# Side-chain swaps in a nanobody against a peptidoglycan-associated protein

The target was an outer membrane protein and related peptidoglycan-associated (lipo)protein from Pseudomonadota, possibly a single domain of it: MITVHFSADALFGFDQATLRPEAIRELDDFLNQIRNTQFERIRVVGHTDRLGSEAYNLDLSQRRAQAVSAYLVRGGVPATSVSSTGAGESSPVTAPGDCRGNRATPSLIACLQPDRRVEVEVEARRLAAP

The starting binder was a nanobody (VHH): EVQLLESGGGLVQPGGSLRLSCAASGRTFSTYSMGWFRQAPGKGREFVATILRSGTTKYYGDSVKGRFTISRDNSKNTAYLQMNSLRAEDTAVYYCAASENTDIGQWLRDPSTYWGQGTQVTVSS

Predicted starting complex, target first:
């Protein structure tokens, strides 16, 4: 199994769940990466940072996960092999002490960027063998 | 030509953390995807993590997901591997790699892939 983190900022506009044209390259690279792999399941999980309401972030992350999974299906991944969910802000990759404060300053927003992501988990026999 | 120099390896107890650095010199750093591979005694090189040249897409092997984080700083021509919750099975020589080829599965066979000399990470109580 491998995990891919796509930056939400690179895939989507601010507060949007529509894929940017620039996102196509990143997603096509991923599709090419897995084309030579026999995979069983692909799980797409959307994530946000902790700024904003939990309900808003859950909905946004869910819509973003759905957009990515739809792109993968159009690119040839069987729909029965793909699931998508939103996790909102519940699973940060930044540590609790790394990004301090609760106001959305430019520095805090930049610090929390790693939490704004779409994770794609590929359950495969071999994806990028050494 | 690109030269890669790893640093940050060492001896650490299980559960501990280390941060590896890979400083690149030579040609334009921003055109390369950067990665980490590791080799334990008696084993082949295992993919650990890769960050694409855009800096926005990151790939992780199954054995390290959720514990390791790859990053890059183009202003310093450096890639980093933050290793948390280290386990004995993480003991290996860690190699930095660089390639313009975004197909990571080709890196070990591709003669255009640049490799560092490696840095030893040992996780032992």
């Amino acid at each position: 199994m491998i995990t891919v983190h796509f930056s939400a900022d690179a895939l989507f506009g601010f507060d949007q769940a529509t894929l940017r044209p620039e996102a196509i390259r990143e997603l096509d690279d991923f599709l090419n990466q897995i084309r030579n792999t026999q995979f069983e399941r692909i799980r797409v999980v959307g994530h946000t940072d902790r700024l904003g309401s939990e309900a808003y972030n859950l909905d946004l992350s869910q819509r973003r996960a759905q957009a990515v999974s739809a792109y993968l299906v159009r690119g040839g991944v069987p729909a029965t092999s793909v699931s998508s969910t939103g996790a909102g802000e519940s699973s940060p990759v930044t540590a609790p002490g790394d990004c301090r404060g609760n106001r959305a300053t430019p520095s805090l927003i930049a610090c929390l960027q790693p939490d704004r992501r779409v994770e794609v988990e590929v359950e495969a026999r071999r994806l990028a063998a050494p | 030509e690109v030269q890669l120099l790893e640093s940050g390896g060492g001896l650490v107890q299980p559960g501990g953390s280390l941060r590896l650095s890979c400083a690149a010199s030579g040609r334009t750093f921003s055109t390369y995807s950067m990665g980490w591979f590791r080799q334990a005694p008696g084993k082949g090189r295992e993919f650990v993590a890769t960050i694409l040249r855009s800096g926005t897409t990151k790939y992780y092997g199954d054995s390290v997901k959720g514990r390791f984080t790859i990053s890059r700083d183009n202003s310093k021509n450096t890639a980093y591997l933050q290793m948390n919750s280290l386990r004995a099975e993480d003991t290996a020589v860690y190699y930095c790699a660089a390639s313009e080829n975004t197909d990571i599965g080709q890196w070990l066979r591709d003669p255009s892939t640049y490799w560092g000399q490696g840095t030893q990470v040992t996780v032992s109580s």

Residues are numbered sequentially along each chain, not by an antibody scheme. All structures and binding effects described here were computed, and none was measured.

The site combined the target's N-terminal strand with a neighboring helix. The binder's CDR2 and adjoining framework ran along the strand, forming backbone hydrogen bonds to target Met1, Thr3, His5 and Ser7. Both CDR2 and CDR3 reached the helix, which presented Glu26, Asp29, Phe30 and Gln33. Each step swapped binder residues in the working design, meaning the best one so far, and was judged against it.

## Step 1: S54A and T102I

Binder Ser54, in CDR2, hydrogen-bonded to target Glu26, while Thr102, in CDR3, used its backbone to bond with target Gln33. Swapping them for alanine and isoleucine gave a large predicted loss, and the starting design stayed.

The variant could not be placed reliably on the target. Alanine lacks the hydroxyl that suits a carboxylate partner, which may have mattered, but the swaps were not tested separately.

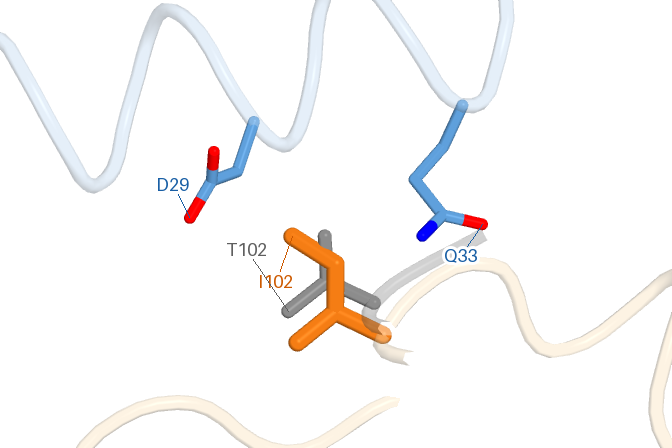
T102I is shown with target Asp29 and Gln33, with the old side chain in gray, the new one in orange and target residues in blue. Throughout, dashed lines are the polar contacts of just the one model drawn; a bond that most other predictions lack is treated as absent in the text.

## Step 2: T56G and Y59W

In CDR2, Thr56 paired its backbone with target Ser7 and rested against Ser7 and Ala10. Tyr59 lay between strand and helix, against target Val4, Phe30 and Gln33. With glycine and tryptophan in their places, the variant scored far below the working design and was dropped.

Its binding geometry was uncertain. Glycine could have loosened the paired backbone, or the larger tryptophan could have crowded the groove.

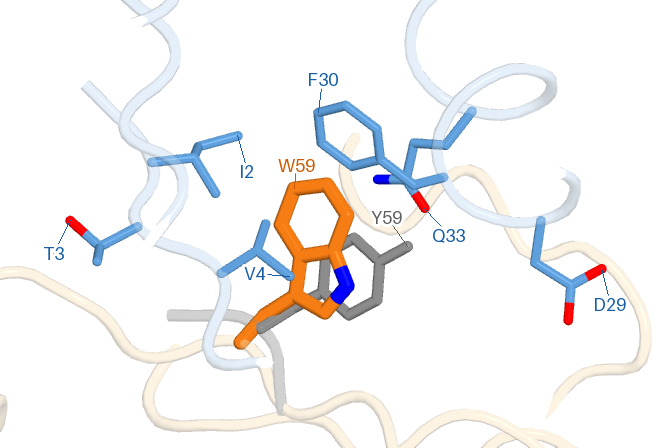
Y59W is shown with target residues including Val4, Phe30 and Gln33.

## Step 3: Y59R

Here the binder's Tyr59 alone was changed, trading its ring against target Val4, Phe30 and Gln33 for arginine. Predicted affinity decreased sharply, so tyrosine stayed.

No dependable model of the complex emerged. A flexible, charged side chain was probably a poor substitute for tyrosine in this largely nonpolar groove.

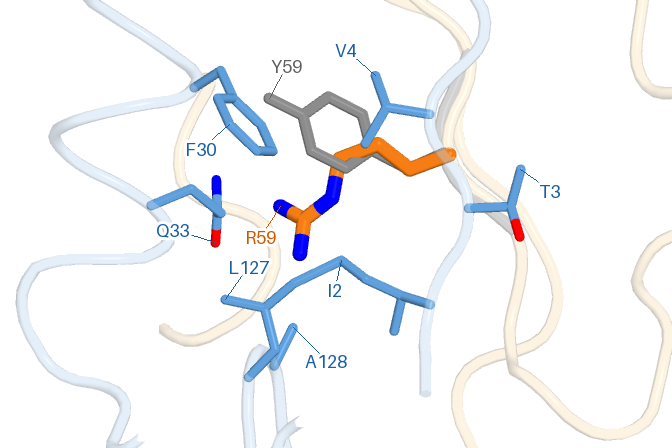
Y59R, laid onto the earlier design's pose, is shown with target residues including Val4, Phe30 and Gln33.

## Step 4: L52Q

Leu52, in CDR2, only grazed target Glu26 and Asp29. The swap to glutamine was predicted to be beneficial and entered the working design.

Gln52 made no persistent target contact in this model, so direct contacts did not explain the gain. A polar amide may simply be more comfortable than a hydrocarbon beside acidic residues.

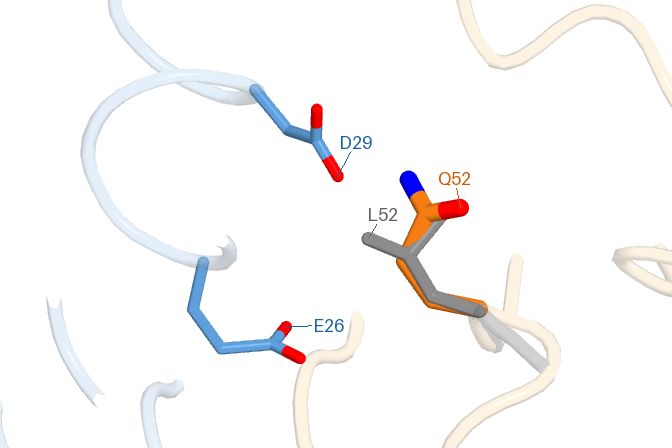
L52Q is shown with target Glu26 and Asp29.

## Step 5: T56R and G105R

Binder Thr56 held its backbone bond to target Ser7 and touched Ala10, while Gly105, in CDR3, brushed target Gln33. Arginine at both positions was expected to reduce affinity greatly, and neither swap was kept.

Arg56 preserved those contacts and added a salt bridge to target Glu26, but binder Ser54 lost its hydrogen bond to that same glutamate. Arg105 only skimmed target Asn32 and Gln33. The new salt bridge may have displaced a better interaction, although either arginine could have caused the loss.

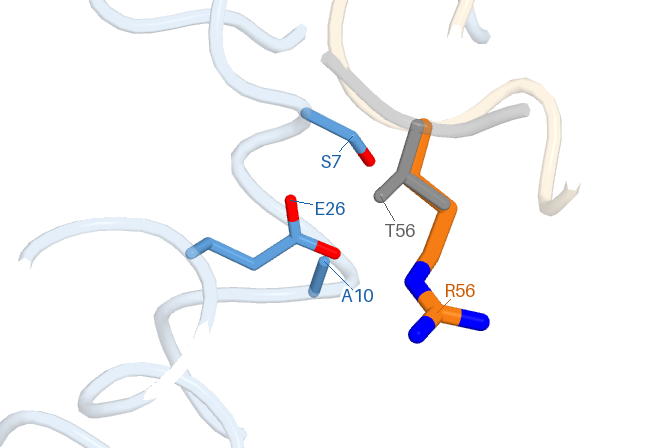
T56R is shown with target Ser7, Ala10 and Glu26.

## Step 6: Y59R

Arginine again replaced binder Tyr59, this time with Gln52 present. The tyrosine had still been lying against target Val4, Phe30 and Gln33. The variant scored far below the working design and was discarded.

Once more its placement was unreliable. The improvement at position 52 apparently did not make up for removing the tyrosine.

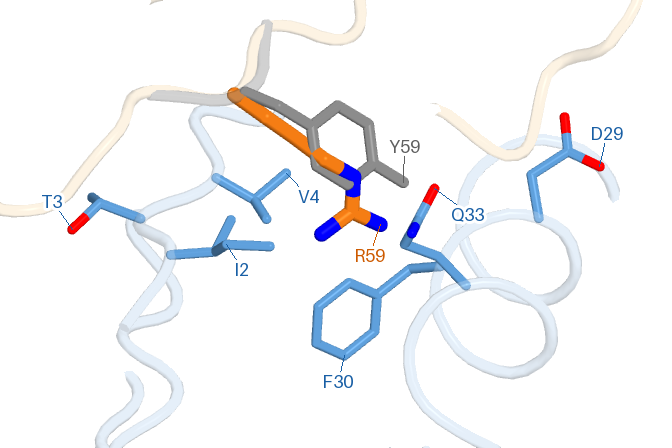
Y59R, laid onto the earlier design's pose, is shown with target residues including Val4, Asp29, Phe30 and Gln33.

## Step 7: S54R and Y59A

These CDR2 swaps replaced Ser54, the hydrogen-bond partner of target Glu26, and Tyr59, which contacted target Val4, Phe30 and Gln33. Together they were predicted to be strongly deleterious, leaving the working design unchanged.

The modelling found no convincing arrangement. Alanine would leave the groove mostly empty, and arginine might be too long for the serine's place, but their shares of the loss could not be separated.

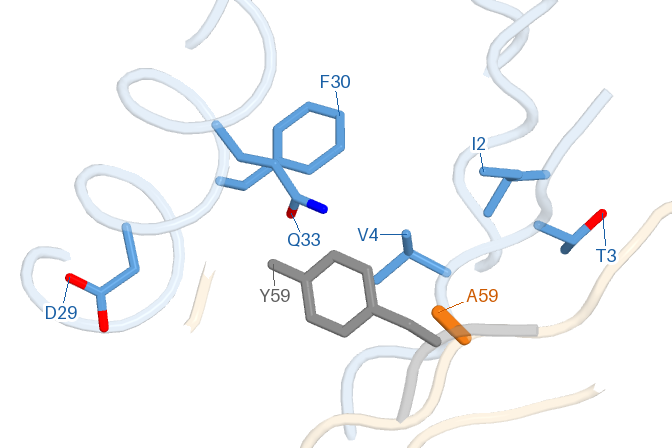
Y59A is shown with target residues including Val4, Phe30 and Gln33.

## Step 8: D103I and R109S

In CDR3, Asp103 made only glancing contact with target Gln33, and Arg109 had no lasting target contact. With isoleucine and serine there, predicted affinity increased, and both swaps were carried forward.

Ile103 settled against target Asn32, while Ser109 remained without a partner. Isoleucine may have helped by adding contact and removing a negative charge near an acidic helix. However, Ser109 could have acted through the loop's shape, so the credit belonged to the pair.

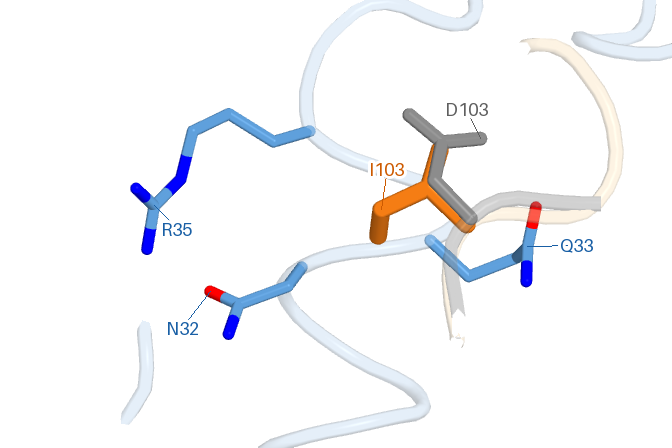
D103I is shown with target Asn32, Gln33 and Arg35.

## Step 9: K58M

Lys58, in CDR2, engaged target His5 through a backbone-to-backbone hydrogen bond. Methionine was expected to enhance affinity and joined the working design.

Met58 retained the bond and also lay against His5. An uncharged, flexible side chain plausibly covered the histidine better than lysine had. Binder Arg53 also came close to target Arg25, a potentially repulsive pairing that did not cancel the predicted gain.

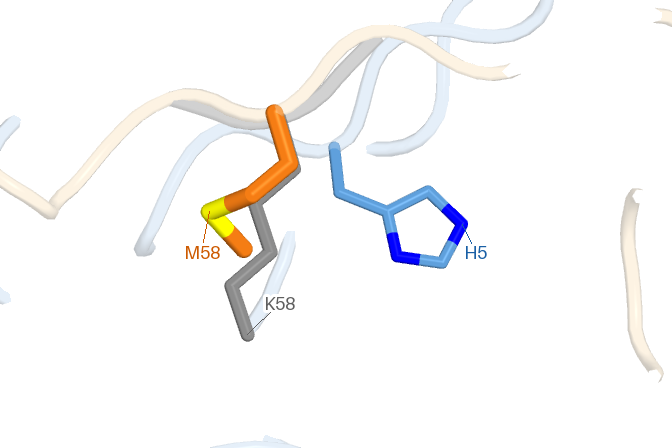
K58M is shown with target His5.

## Step 10: Y59E

By now, binder Tyr59 touched target Ile2 as well as Val4, Phe30 and Gln33. Swapping it for glutamate brought a large predicted loss, and the tyrosine was retained.

The complex could not be modelled with confidence. As with arginine, the likely problem was losing a well-fitted tyrosine and putting a charge among nonpolar residues.

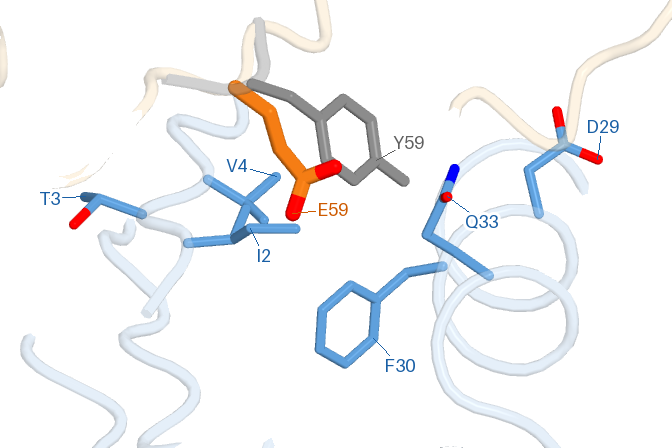
Y59E, laid onto the earlier design's pose, is shown with target residues including Ile2, Val4, Phe30 and Gln33.

## Step 11: T56A

Binder Thr56, backbone-bonded to target Ser7 and resting on Ser7 and Ala10, was trimmed to alanine. The swap was predicted to be neutral and was not adopted.

Ala56 kept the backbone bond but gave up the other contacts, and binder Arg53 was no longer close to target Arg25. The threonine side chain may have contributed little, or the eased repulsion may have offset its removal.

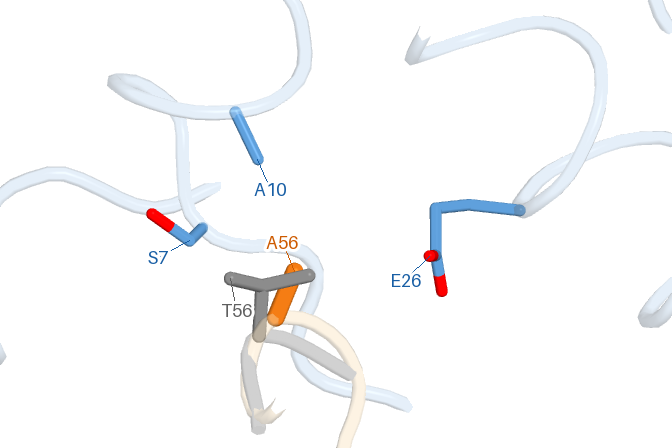
T56A is shown with target Ser7, Ala10 and Glu26.

## Step 12: G105K

Gly105, the CDR3 residue that brushed target Gln33, became lysine. The variant scored about level with the working design, so glycine stayed.

Lys105 made only fleeting contact with target Gln33, Asn36 and Thr37, while binder Tyr59 lost touch with target Ile2. This peripheral position seemed to have room for a long side chain but no firm partner for it.

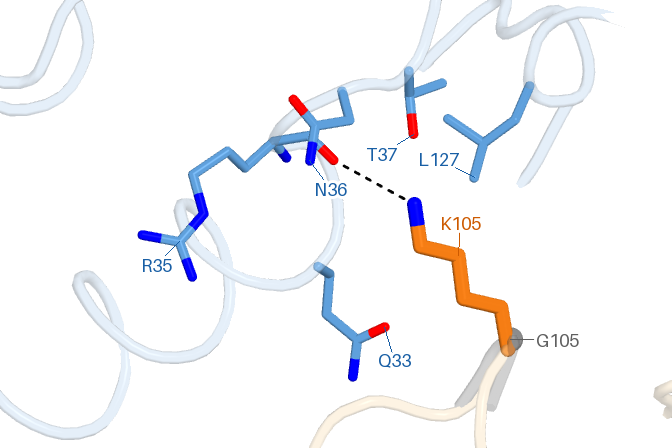
G105K is shown with target residues including Gln33, Asn36 and Thr37.

## Step 13: Y59D and I104V

Binder Tyr59 occupied the groove formed by target Ile2, Val4, Phe30 and Gln33. Ile104, in CDR3, leaned on Gln33 and bonded to it through its backbone. With aspartate and valine in their places, predicted affinity decreased steeply, and both were rejected.

No trustworthy binding geometry was found. The glutamate result made Asp59 the likelier cause, and the effect of Val104 remained unknown.

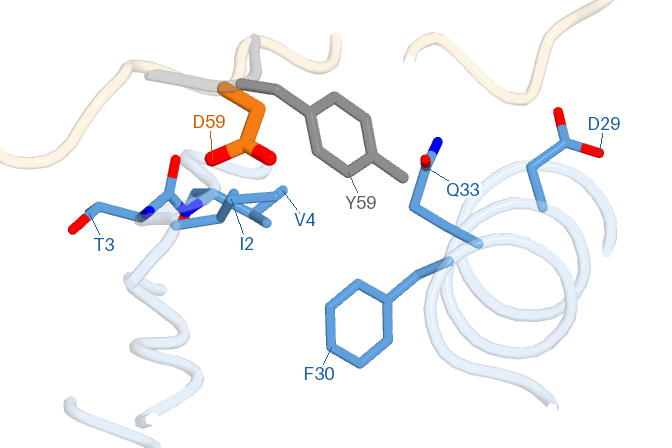
Y59D, laid onto the earlier design's pose, is shown with target residues including Ile2, Val4, Phe30 and Gln33.

## Step 14: Y59F

This swap removed only the hydroxyl from binder Tyr59, whose ring met target Ile2, Val4, Phe30 and Gln33. It was predicted to be strongly deleterious and was not kept.

Phe59 touched the same residues, so the contacts did not account for the loss. The hydroxyl may help position the ring or satisfy a polar neighbor, though no hydrogen bond from it to the target was identified. Aromatic character alone appeared insufficient.

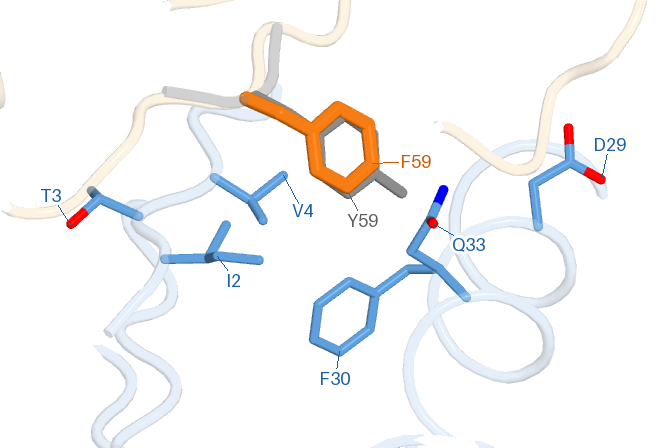
Y59F is shown with target residues including Ile2, Val4, Phe30 and Gln33.

## Step 15: Q52R and T113S

In the working design, binder Gln52 had by now acquired a hydrogen bond to target Asp29, while Thr113, in CDR3, had no stable target contact. Arginine and serine left predicted affinity essentially unchanged, and neither was carried forward.

Arg52 formed salt bridges with target Glu26 and Asp29 and rested against Asp29, while Ser113 stayed out of contact. Binder Thr102 lost its backbone bond to target Gln33. That loss, or the cost of stripping water from charged groups, may have balanced the salt bridges.

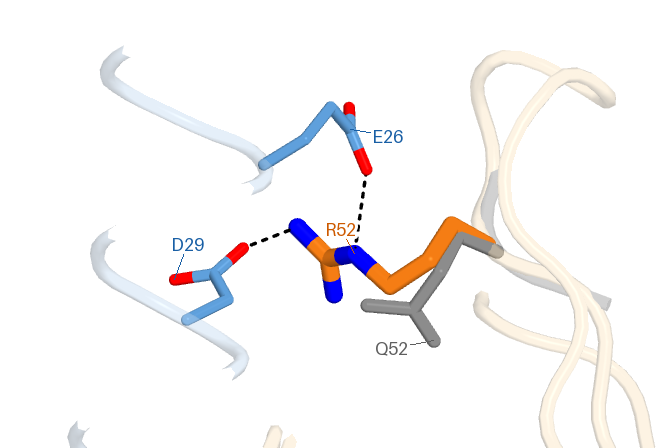
Q52R is shown with target Glu26 and Asp29.

## Step 16: T57F and I103V

Thr57, in CDR2, sat against target Phe6 and hydrogen-bonded to Glu26, while Ile103, in CDR3, contacted target Asn32. The phenylalanine and valine variant scored far below the working design and was set aside.

Its position on the target was poorly defined. Phenylalanine adds bulk and cannot replace the threonine's hydroxyl, making it the more obvious suspect, but valine may have contributed.

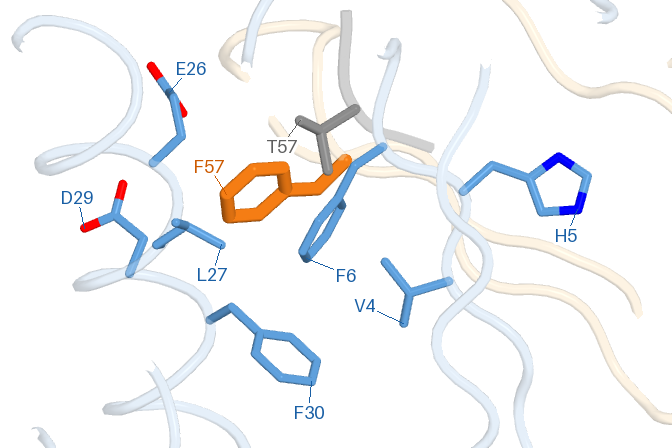
T57F is shown with target residues including Phe6, Glu26 and Phe30.

## Step 17: T57I

Binder Thr57, with its contact to target Phe6 and its bond to Glu26, was swapped for the similarly branched isoleucine. This was expected to reduce affinity substantially, so threonine remained.

Ile57 touched both residues but could not hydrogen-bond to Glu26. Binder Thr56 picked up a bond to the glutamate instead, and Thr102 lost a contact with target Asp29. The replacement bond apparently did not compensate, suggesting that position 57 needed a small side chain with a hydroxyl.

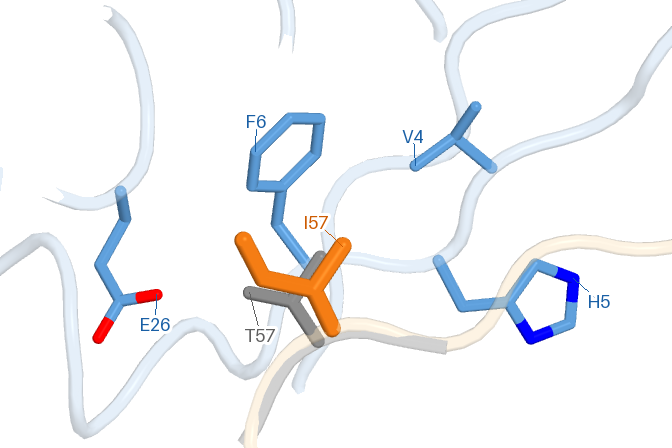
T57I is shown with target Val4, His5, Phe6 and Glu26.

## The resulting design

The best design was the one reached in step 9, carrying L52Q, K58M, D103I and R109S. It showed a large predicted gain over the start, with a confidently modelled interface.

Its sequence was: EVQLLESGGGLVQPGGSLRLSCAASGRTFSTYSMGWFRQAPGKGREFVATIQRSGTTMYYGDSVKGRFTISRDNSKNTAYLQMNSLRAEDTAVYYCAASENTIIGQWLSDPSTYWGQGTQVTVSS

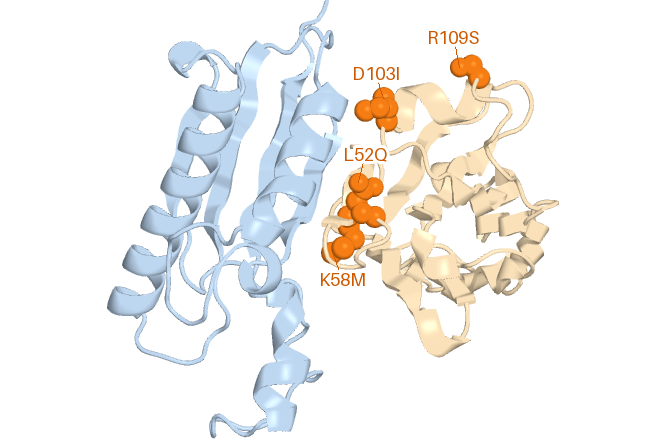
The whole final complex is shown with the target in pale blue, the binder in pale orange and the side chains that differ from the start as orange spheres.

## What this target wants from a binder

The predictions favored a binder that pairs with the target's N-terminal strand through the backbones of Thr56, Met58, Tyr60 and Asp62, alongside a salt bridge from binder Lys65 to target Glu121. Methionine was preferred to lysine over target His5, while position 56 tolerated alanine.

Between strand and helix, they favored tyrosine specifically at binder position 59, against target Ile2, Val4, Phe30 and Gln33. Every variant without it fared far worse, even the one with phenylalanine.

On the helix, the preferred partners were uncharged: the hydroxyls of binder Thr57 and Ser54 for target Glu26, with firmer evidence for Thr57, and Gln52 for target Asp29. In CDR3, the favored arrangement had the backbones of Thr102 and Ile104 bonding to target Gln33 and Ile103 against Asn32, although Ile103 was only ever introduced together with Ser109.

The predictions argued against replacing Tyr59, making position 57 nonpolar, or pursuing salt bridges at the expense of existing hydrogen bonds. Despite the acidic helix, no variant that added arginine or lysine gave a predicted gain.